User: The target is GTP cyclohydrolase from Helicobacter.

Target sequence: MNKLFLIKITYIKPIEIVEKIRPMHRDYLKEGYKNKLLLLSGPHKEYNNKLGGIIIGKFKDMAQADNFAKNDPFYLNQTATYEIIEFEAVLFDNTLEKLFCNE

Starting nanobody, numbered sequentially along the chain: QVQLVESGGGLVQAGGSLRLSCAASGFTISKVGTHWYRQAPGKEREWVAAILVGGDITHYADSVKGRFTISRDNAKNTVYLQMNSLKPEDTAVYYCNVALEVRRRTFEDYWGQGTQVTVSS

Predicted complex (target, then binder):
């Protein structure tokens, strides 16, 4: 049974470096979508004077989510710090039901 | 103990060359990306160059592309910045930087003390 995870990425390098690595990060995420692990991702607006991104994915457990994060080019190149939070979709819009089904 | 020590700075005429060294101790330099930054008086620190973990991928700021080359010698645990065709605008304190994992999925930056590069016109 796959569970929902929020992965919050916070950049620790200047945006110039982030932009150089971002194409590899995007290719990695595209693979995650292809493998049916990811549901939604994107950069967030500035928060506490920090930039970063949010990923929502379906993983078997925290260990799988952690392994996914640790193979991200941003992680492999020490570009960002990651927070991973498991959560449950208790309430959601009907148009999102397919995304949260356990298939 | 993690330490980065820059060396090789000095005074050089415009058009000249210098090679900066960043000697690492307390960790294996080849297992992390290494960056050079510089800070001119009255300006914010700016990124200059990076060599990524694999060592085959390098990136440069537009202002130094084609003139500076970053490289790594794993046996000496050292990263270099070869600076050619130097301009007065390259005058700055140059810093070596890495980030190391200090907790699960959390990295912190480490910096050397810097080495002064002064390019006279």
């Amino acid at each position: 049974m796959n569970k929902l995870f929020l992965i919050k990425i916070t950049y620790i390098k200047p945006i110039e470096i982030v932009e150089k690595i971002r194409p590899m990060h995007r290719d990695y995420l595209k693979e995650g979508y292809k493998n049916k692990l990811l549901l939604l991702s994107g950069p967030h607006k500035e928060y506490n004077n920090k930039l970063g991104g949010i990923i929502i994915g379906k993983f078997k457990d925290m260990a799988q989510a952690d392994n996914f994060a640790k193979n991200d080019p941003f992680y492999l190149n020490q570009t960002a710090t990651y927070e991973i939070i498991e959560f449950e979709a208790v309430l959601f819009d009907n148009t999102l039901e397919k995304l949260f089904c356990n298939e | 103990q993690v330490q980065l020590v820059e060396s090789g700075g000095g005074l050089v005429q415009a058009g000249g060359s210098l090679r900066l060294s960043c000697a690492a101790s307390g960790f294996t330099i080849s297992k992390v990306g290494t960056h050079w930054y510089r800070q001119a008086p009255g300006k914010e620190r700016e990124w200059v160059a990076a060599i990524l973990v694999g060592g085959d991928i390098t990136h440069y700021a537009d202002s130094v592309k084609g003139r500076f080359t970053i490289s790594r010698d794993n046996a000496k645990n050292t990263v270099y910045l070869q600076m050619n065709s130097l301009k007065p605008e390259d005058t700055a304190v140059y810093y070596c930087n890495v980030a190391l994992e200090v907790r699960r999925r959390t990295f912190e930056d480490y910096w050397g003390q810097g080495t002064q590069v002064t390019v006279s016109s």

Expert: All structures and outcomes here are computed rather than measured, with effects on binding judged from models of the complex.

User: What do V32->Q, L52->S and V98->D do to the nanobody?

Expert: Predicted affinity decreases sharply, and no reliable binding pose emerges. In the starting design, our template, V32 rests against target Q78, L52 against I21 and N77, and V98 only grazes K13. Every swap makes a greasy side chain polar, which may cost hydrophobic packing, but their effects cannot be separated.

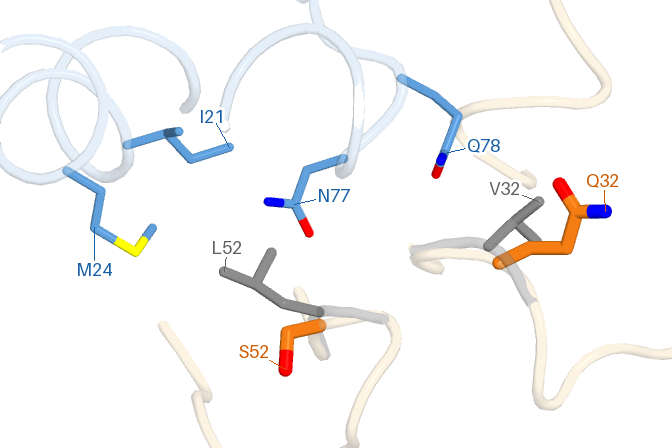
L52->S and V32->Q overlaid on the template's pose near I21, N77 and Q78, with old side chains gray, new ones orange and target residues blue. Throughout, dashed lines are the polar contacts of just the one model drawn; the text counts only contacts that most of the models share.

User: What about N97->D, E101->Y and F107->I in CDR3?

Expert: The modelled interface deteriorates badly. Template N97 hydrogen-bonds to target K13, and E101 to Y75, while F107 lies against I12, Y75 and Q78 and its backbone bonds to T81. Isoleucine may not cover the same surface as the ring, though the pose is too uncertain to single out any swap.

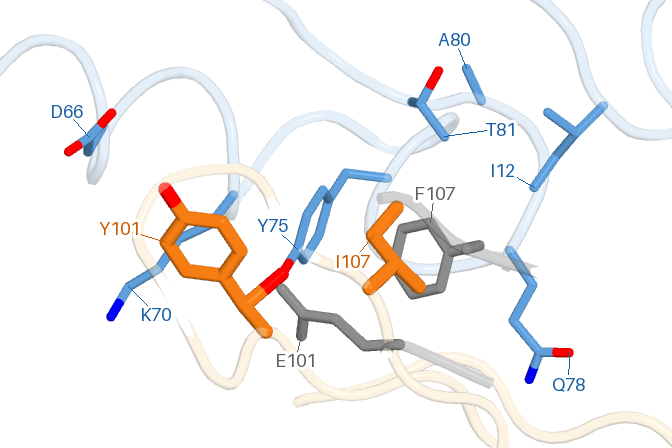
F107->I and E101->Y beside target I12, Y75, Q78 and T81.

User: And D109->Y alone?

Expert: It is predicted to be very harmful, leaving no dependable pose. D109 in CDR3 forms a salt bridge with target K13. Tyrosine is uncharged and much larger, so the lost charge pair is a likely cause, perhaps along with crowding.

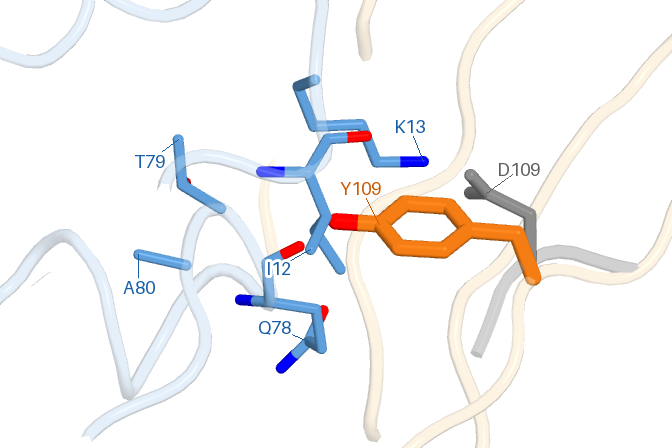
D109->Y on the template's pose, near target I12 and K13.

User: How does L52->P fare?

Expert: Predicted affinity decreases steeply, and the nanobody cannot be placed with confidence. Proline lacks the reach of the leucine that covers target I21 and N77. It also restricts the CDR2 backbone right beside V53, whose main chain bonds to N77, so either packing or loop shape could be responsible.

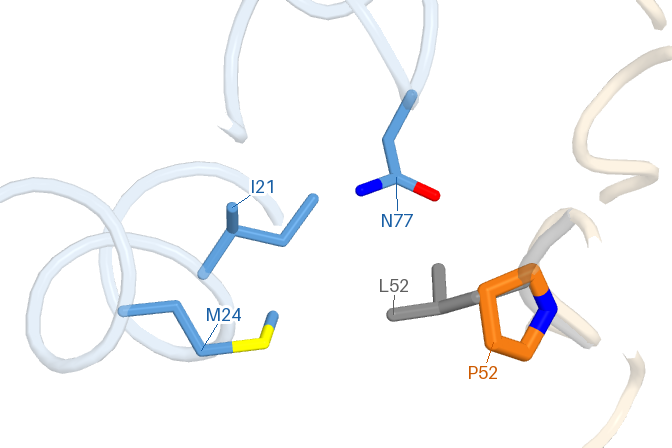
L52->P on the template's pose, facing target I21, M24 and N77.

User: What happens next door, with V53->L?

Expert: The swap is predicted to be harmless, with no clear gain, so the template stays. The backbone hydrogen bond to target N77 survives, while packing shifts from N77 to L76. One small contact seems to replace another.

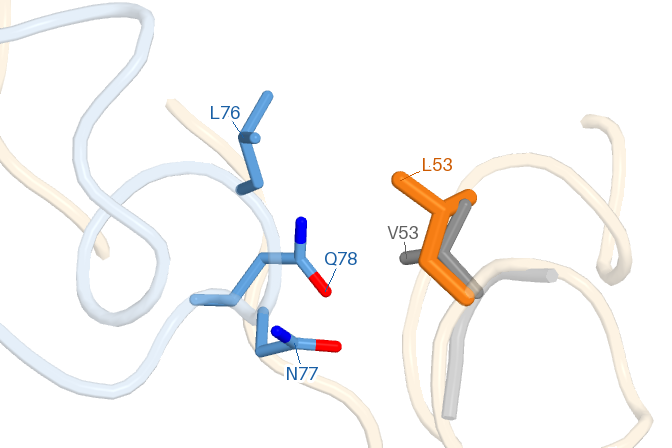
V53->L next to target L76, N77 and Q78.

User: Take L52->G, R105->S and D109->Q together.

Expert: The modelled interface deteriorates severely, with no credible pose. Glycine removes the side chain covering target I21, and glutamine cannot form the K13 salt bridge. R105 in CDR3 pairs with target D66, lies along Y75, Y82 and I84, and bonds to Y82 backbone to backbone. Serine keeps little of that side chain. Any of these losses could matter.

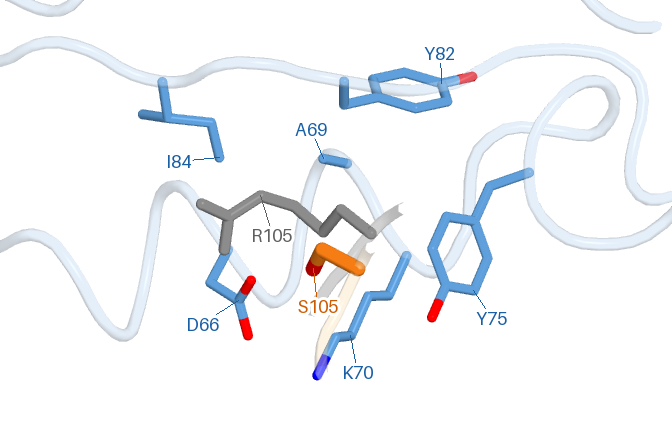
R105->S on the template's pose, among target D66, Y75, Y82 and I84.

User: How about L52->R, A99->I and F107->R?

Expert: This variant is predicted to be strongly harmful and finds no convincing pose. The arginines bring charge to where leucine and phenylalanine meet target I21 and I12, plausibly a poor match. A99 in CDR3 only brushes I12, K13 and Q78, but that need not mean isoleucine has room.

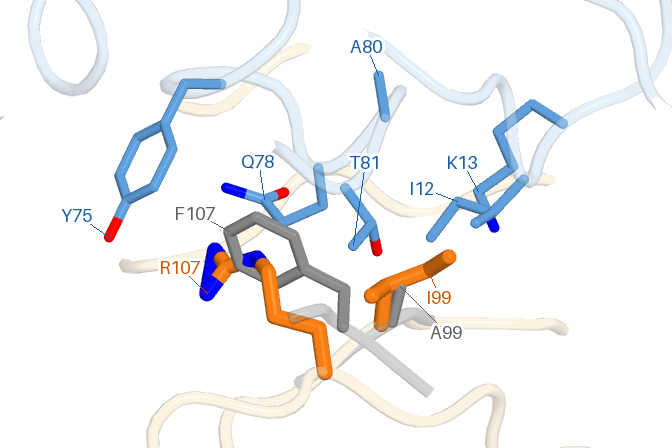
F107->R and A99->I on the template's pose, near target I12, K13, Y75 and Q78.

User: What comes of L52->V, F107->W and D109->N?

Expert: Predicted affinity decreases greatly, and the pose becomes unreliable. Although each swap looks conservative, valine has less reach toward target I21, tryptophan needs more space by I12 and Y75, and asparagine drops the charge that pairs with K13. Their individual shares are unknown.

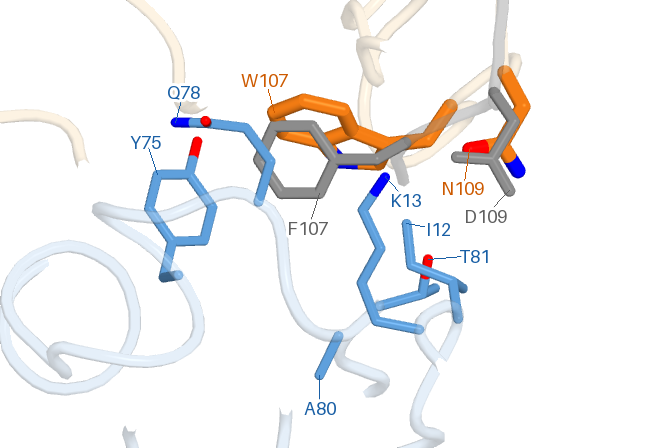
F107->W and D109->N on the template's pose, by target I12, K13 and Y75.

User: And L52->W with N97->M and V98->A?

Expert: The modelled interface deteriorates drastically, leaving no trustworthy placement. Tryptophan may be too bulky for leucine's spot against target I21 and N77, and methionine gives up the asparagine's hydrogen bond to K13. V98 has little target contact to lose, though alanine could alter the fold.

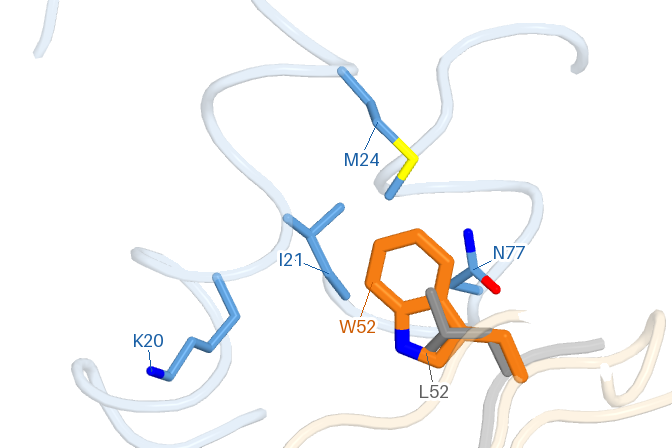
L52->W on the template's pose, beside target K20, I21 and N77.

User: What does F107->W do by itself?

Expert: It is predicted to be highly harmful, with no well-defined pose. Tryptophan is still aromatic, so the site formed by target I12, Y75 and Q78 seems to select for size and shape. The larger ring might also disturb the backbone bond to T81.

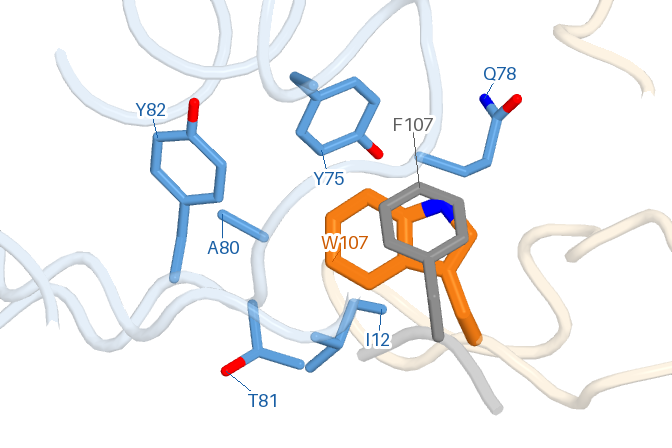
F107->W among target I12, Y75, Q78 and T81.

User: How do V53->Y, N97->A and F107->V turn out?

Expert: Predicted affinity decreases heavily, and no reliable complex forms. Valine probably underfills the phenylalanine's site, alanine cannot keep the hydrogen bond to target K13, and tyrosine adds bulk beside N77. The sensitivity of position 107 makes it a suspect, but it is not isolated here.

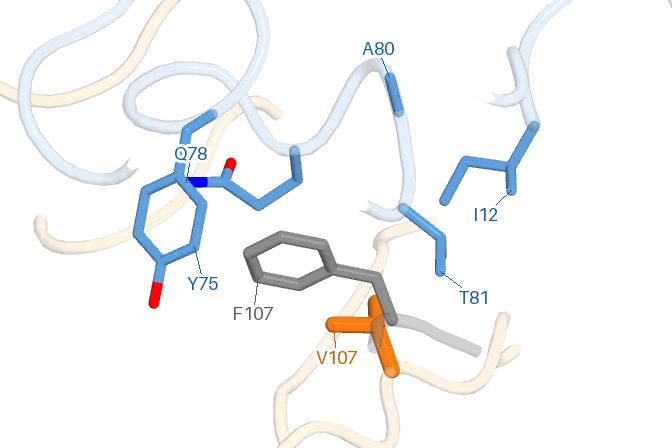
F107->V on the template's pose, near target I12, Y75 and Q78.

User: What about E101->R, R105->F and F107->R?

Expert: The modelled interface deteriorates profoundly, and the pose is uncertain. The swaps reverse the charge of the residue bonded to target Y75, remove the salt bridge to D66 and replace the ring against I12 with a charged chain. With so much changed, little can be said about phenylalanine at 105 itself.

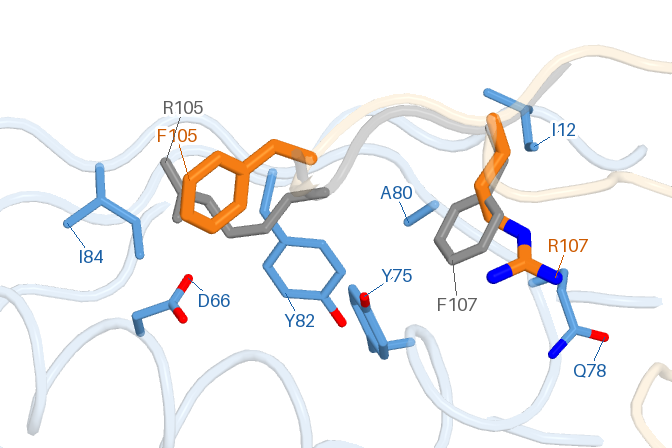
R105->F and F107->R on the template's pose, by target I12, D66, Y75 and Y82.

User: And V53->L, R105->L and D109->E?

Expert: Predicted affinity increases, and this variant becomes the template. L105 gives up the salt bridge to target D66 but keeps the packing on Y75, Y82 and I84 and the backbone bond to Y82, while adding contact with A69 and K70. That largely nonpolar patch seems to suit leucine. E109 preserves the K13 salt bridge, and L53 only skims L76 and N77.

Elsewhere, nanobody W47 gains packing on target P14, E101 on Y75, and R104 on D66. Since V53->L was neutral alone, the CDR3 swaps are the likelier contributors, but neither is tested separately.

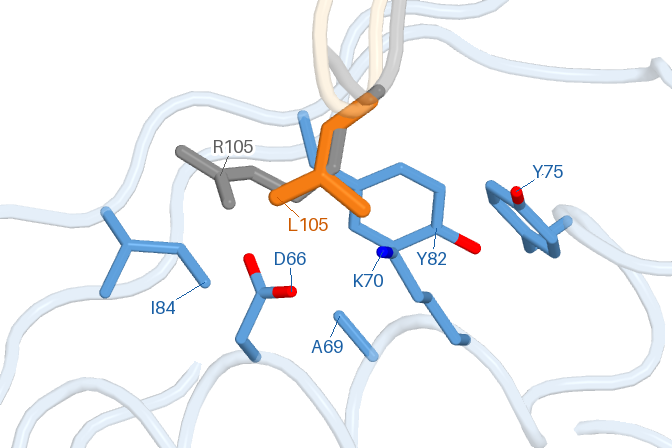
R105->L among target D66, A69, K70, Y75, Y82 and I84.

User: What does G33->A do in CDR1?

Expert: The modelled interface improves, and the swap joins the template. Alanine retains glycine's backbone hydrogen bond to target Q78 and adds packing against N77, while nanobody L53 settles against L76. The methyl group probably fills a small gap, and it may steady the loop too.

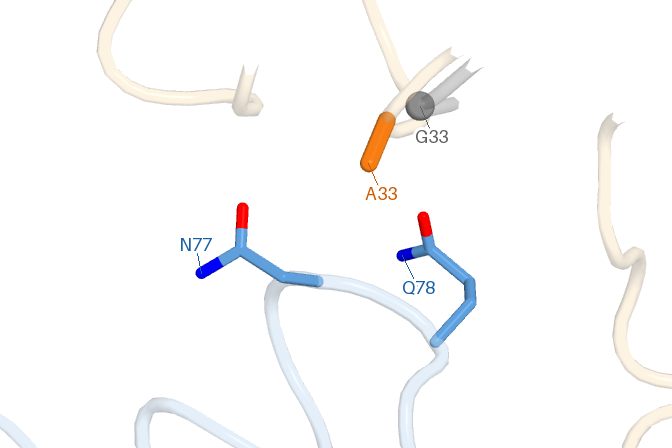
G33->A beside target N77 and Q78.

User: How about A99->R, R104->D and T106->G?

Expert: Together they are predicted to be very harmful, with no dependable pose. In this template, R104 forms a salt bridge with target D66, so aspartate would set like charges side by side. Arginine at 99 may crowd target Q78, where alanine now packs, and glycine loses the threonine's contact with T81. All are plausible causes.

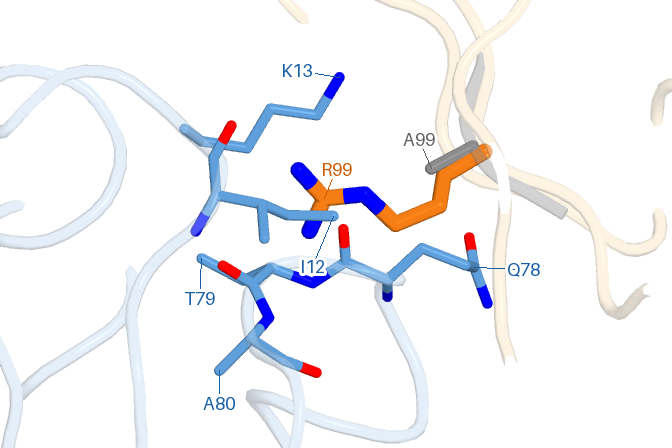
A99->R on the template's pose, near target I12, K13 and Q78.

User: What happens with G55->N, R104->S and T106->I?

Expert: Predicted affinity increases, so all three enter the template. S104 exchanges the salt bridge for hydrogen bonds to target D66 and K70, suggesting that a small neutral side chain can serve both the acid and the base. I106 packs on T81 as threonine did, with a more hydrophobic surface. Position 55 in CDR2 has no persistent target contact before or after, and L53 loses its packing on L76. No one swap can take the credit.

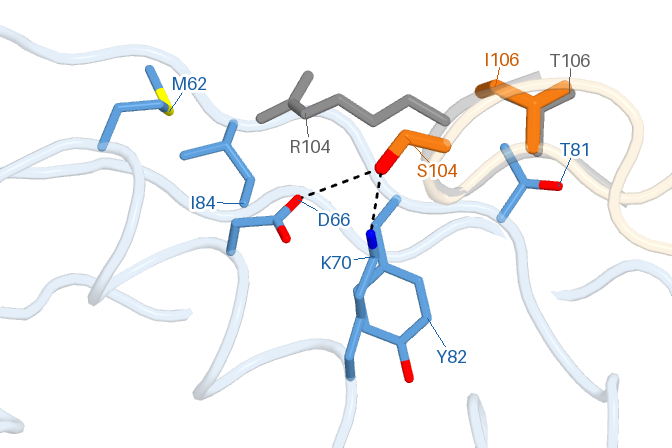
R104->S and T106->I near target D66, K70 and T81.

User: And A99->L, E101->Y and E109->F?

Expert: The modelled interface deteriorates sharply, with no credible pose, so the template stands. Phenylalanine removes the salt bridge to target K13, echoing D109->Y. Tyrosine replaces a glutamate that both bonds to and packs against Y75, and leucine may not fit where alanine just grazes I12, K13 and Q78.

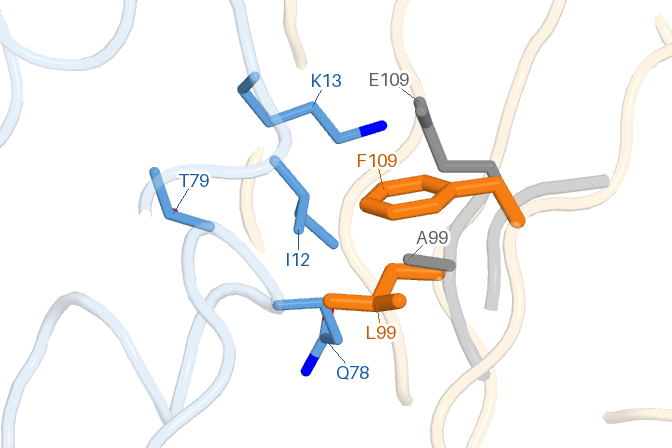
E109->F and A99->L on the template's pose, by target I12, K13 and Q78.

User: Which design comes out best overall?

Expert: The one carrying G33->A, V53->L, G55->N, R104->S, R105->L, T106->I and D109->E. Its predicted affinity is far above that of the start, and its interface is modelled with confidence.

Final sequence: QVQLVESGGGLVQAGGSLRLSCAASGFTISKVATHWYRQAPGKEREWVAAILLGNDITHYADSVKGRFTISRDNAKNTVYLQMNSLKPEDTAVYYCNVALEVRSLIFEEYWGQGTQVTVSS

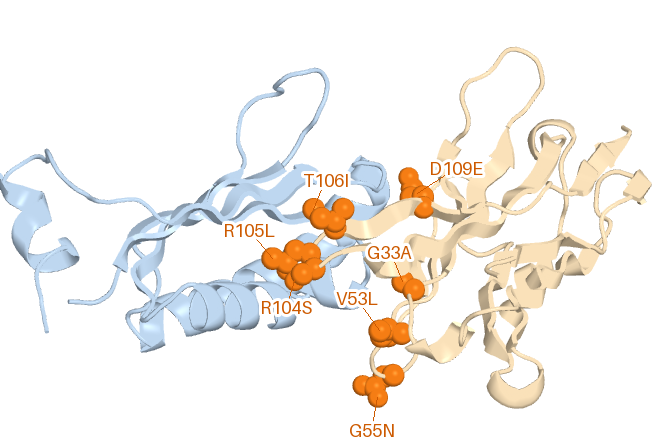
The whole final complex, with the target pale blue, the nanobody pale orange and side chains that differ from the start as orange spheres.

User: What does this target want from a binder?

Expert: The predictions favor phenylalanine at nanobody position 107 against target I12, Y75 and Q78, leucine at 52 against I21 and N77, and an acid at 109 to pair with K13. Single swaps support each of these, as well as alanine over glycine at 33, beside N77. Position 53 accepts valine or leucine.

From combined swaps, they also favor leucine at 105 on target Y75, Y82 and I84, serine at 104 by D66 and K70, and isoleucine at 106 on T81. The best model keeps backbone bonds to N77, Q78, T81 and Y82, with nanobody N97 bonded to K13 and E101 to Y75. Its H35, Y37, W47 and H59, never varied, cover the target stretch from K13 to K20.

The clearest things to avoid are proline at 52, tryptophan at 107 and tyrosine at 109. Other replacements at 52 and 107, uncharged residues at 109, bulk at 99, an acid at 104 and changes at 97 or 101 also look unfavorable in the models, though they appear only alongside other swaps.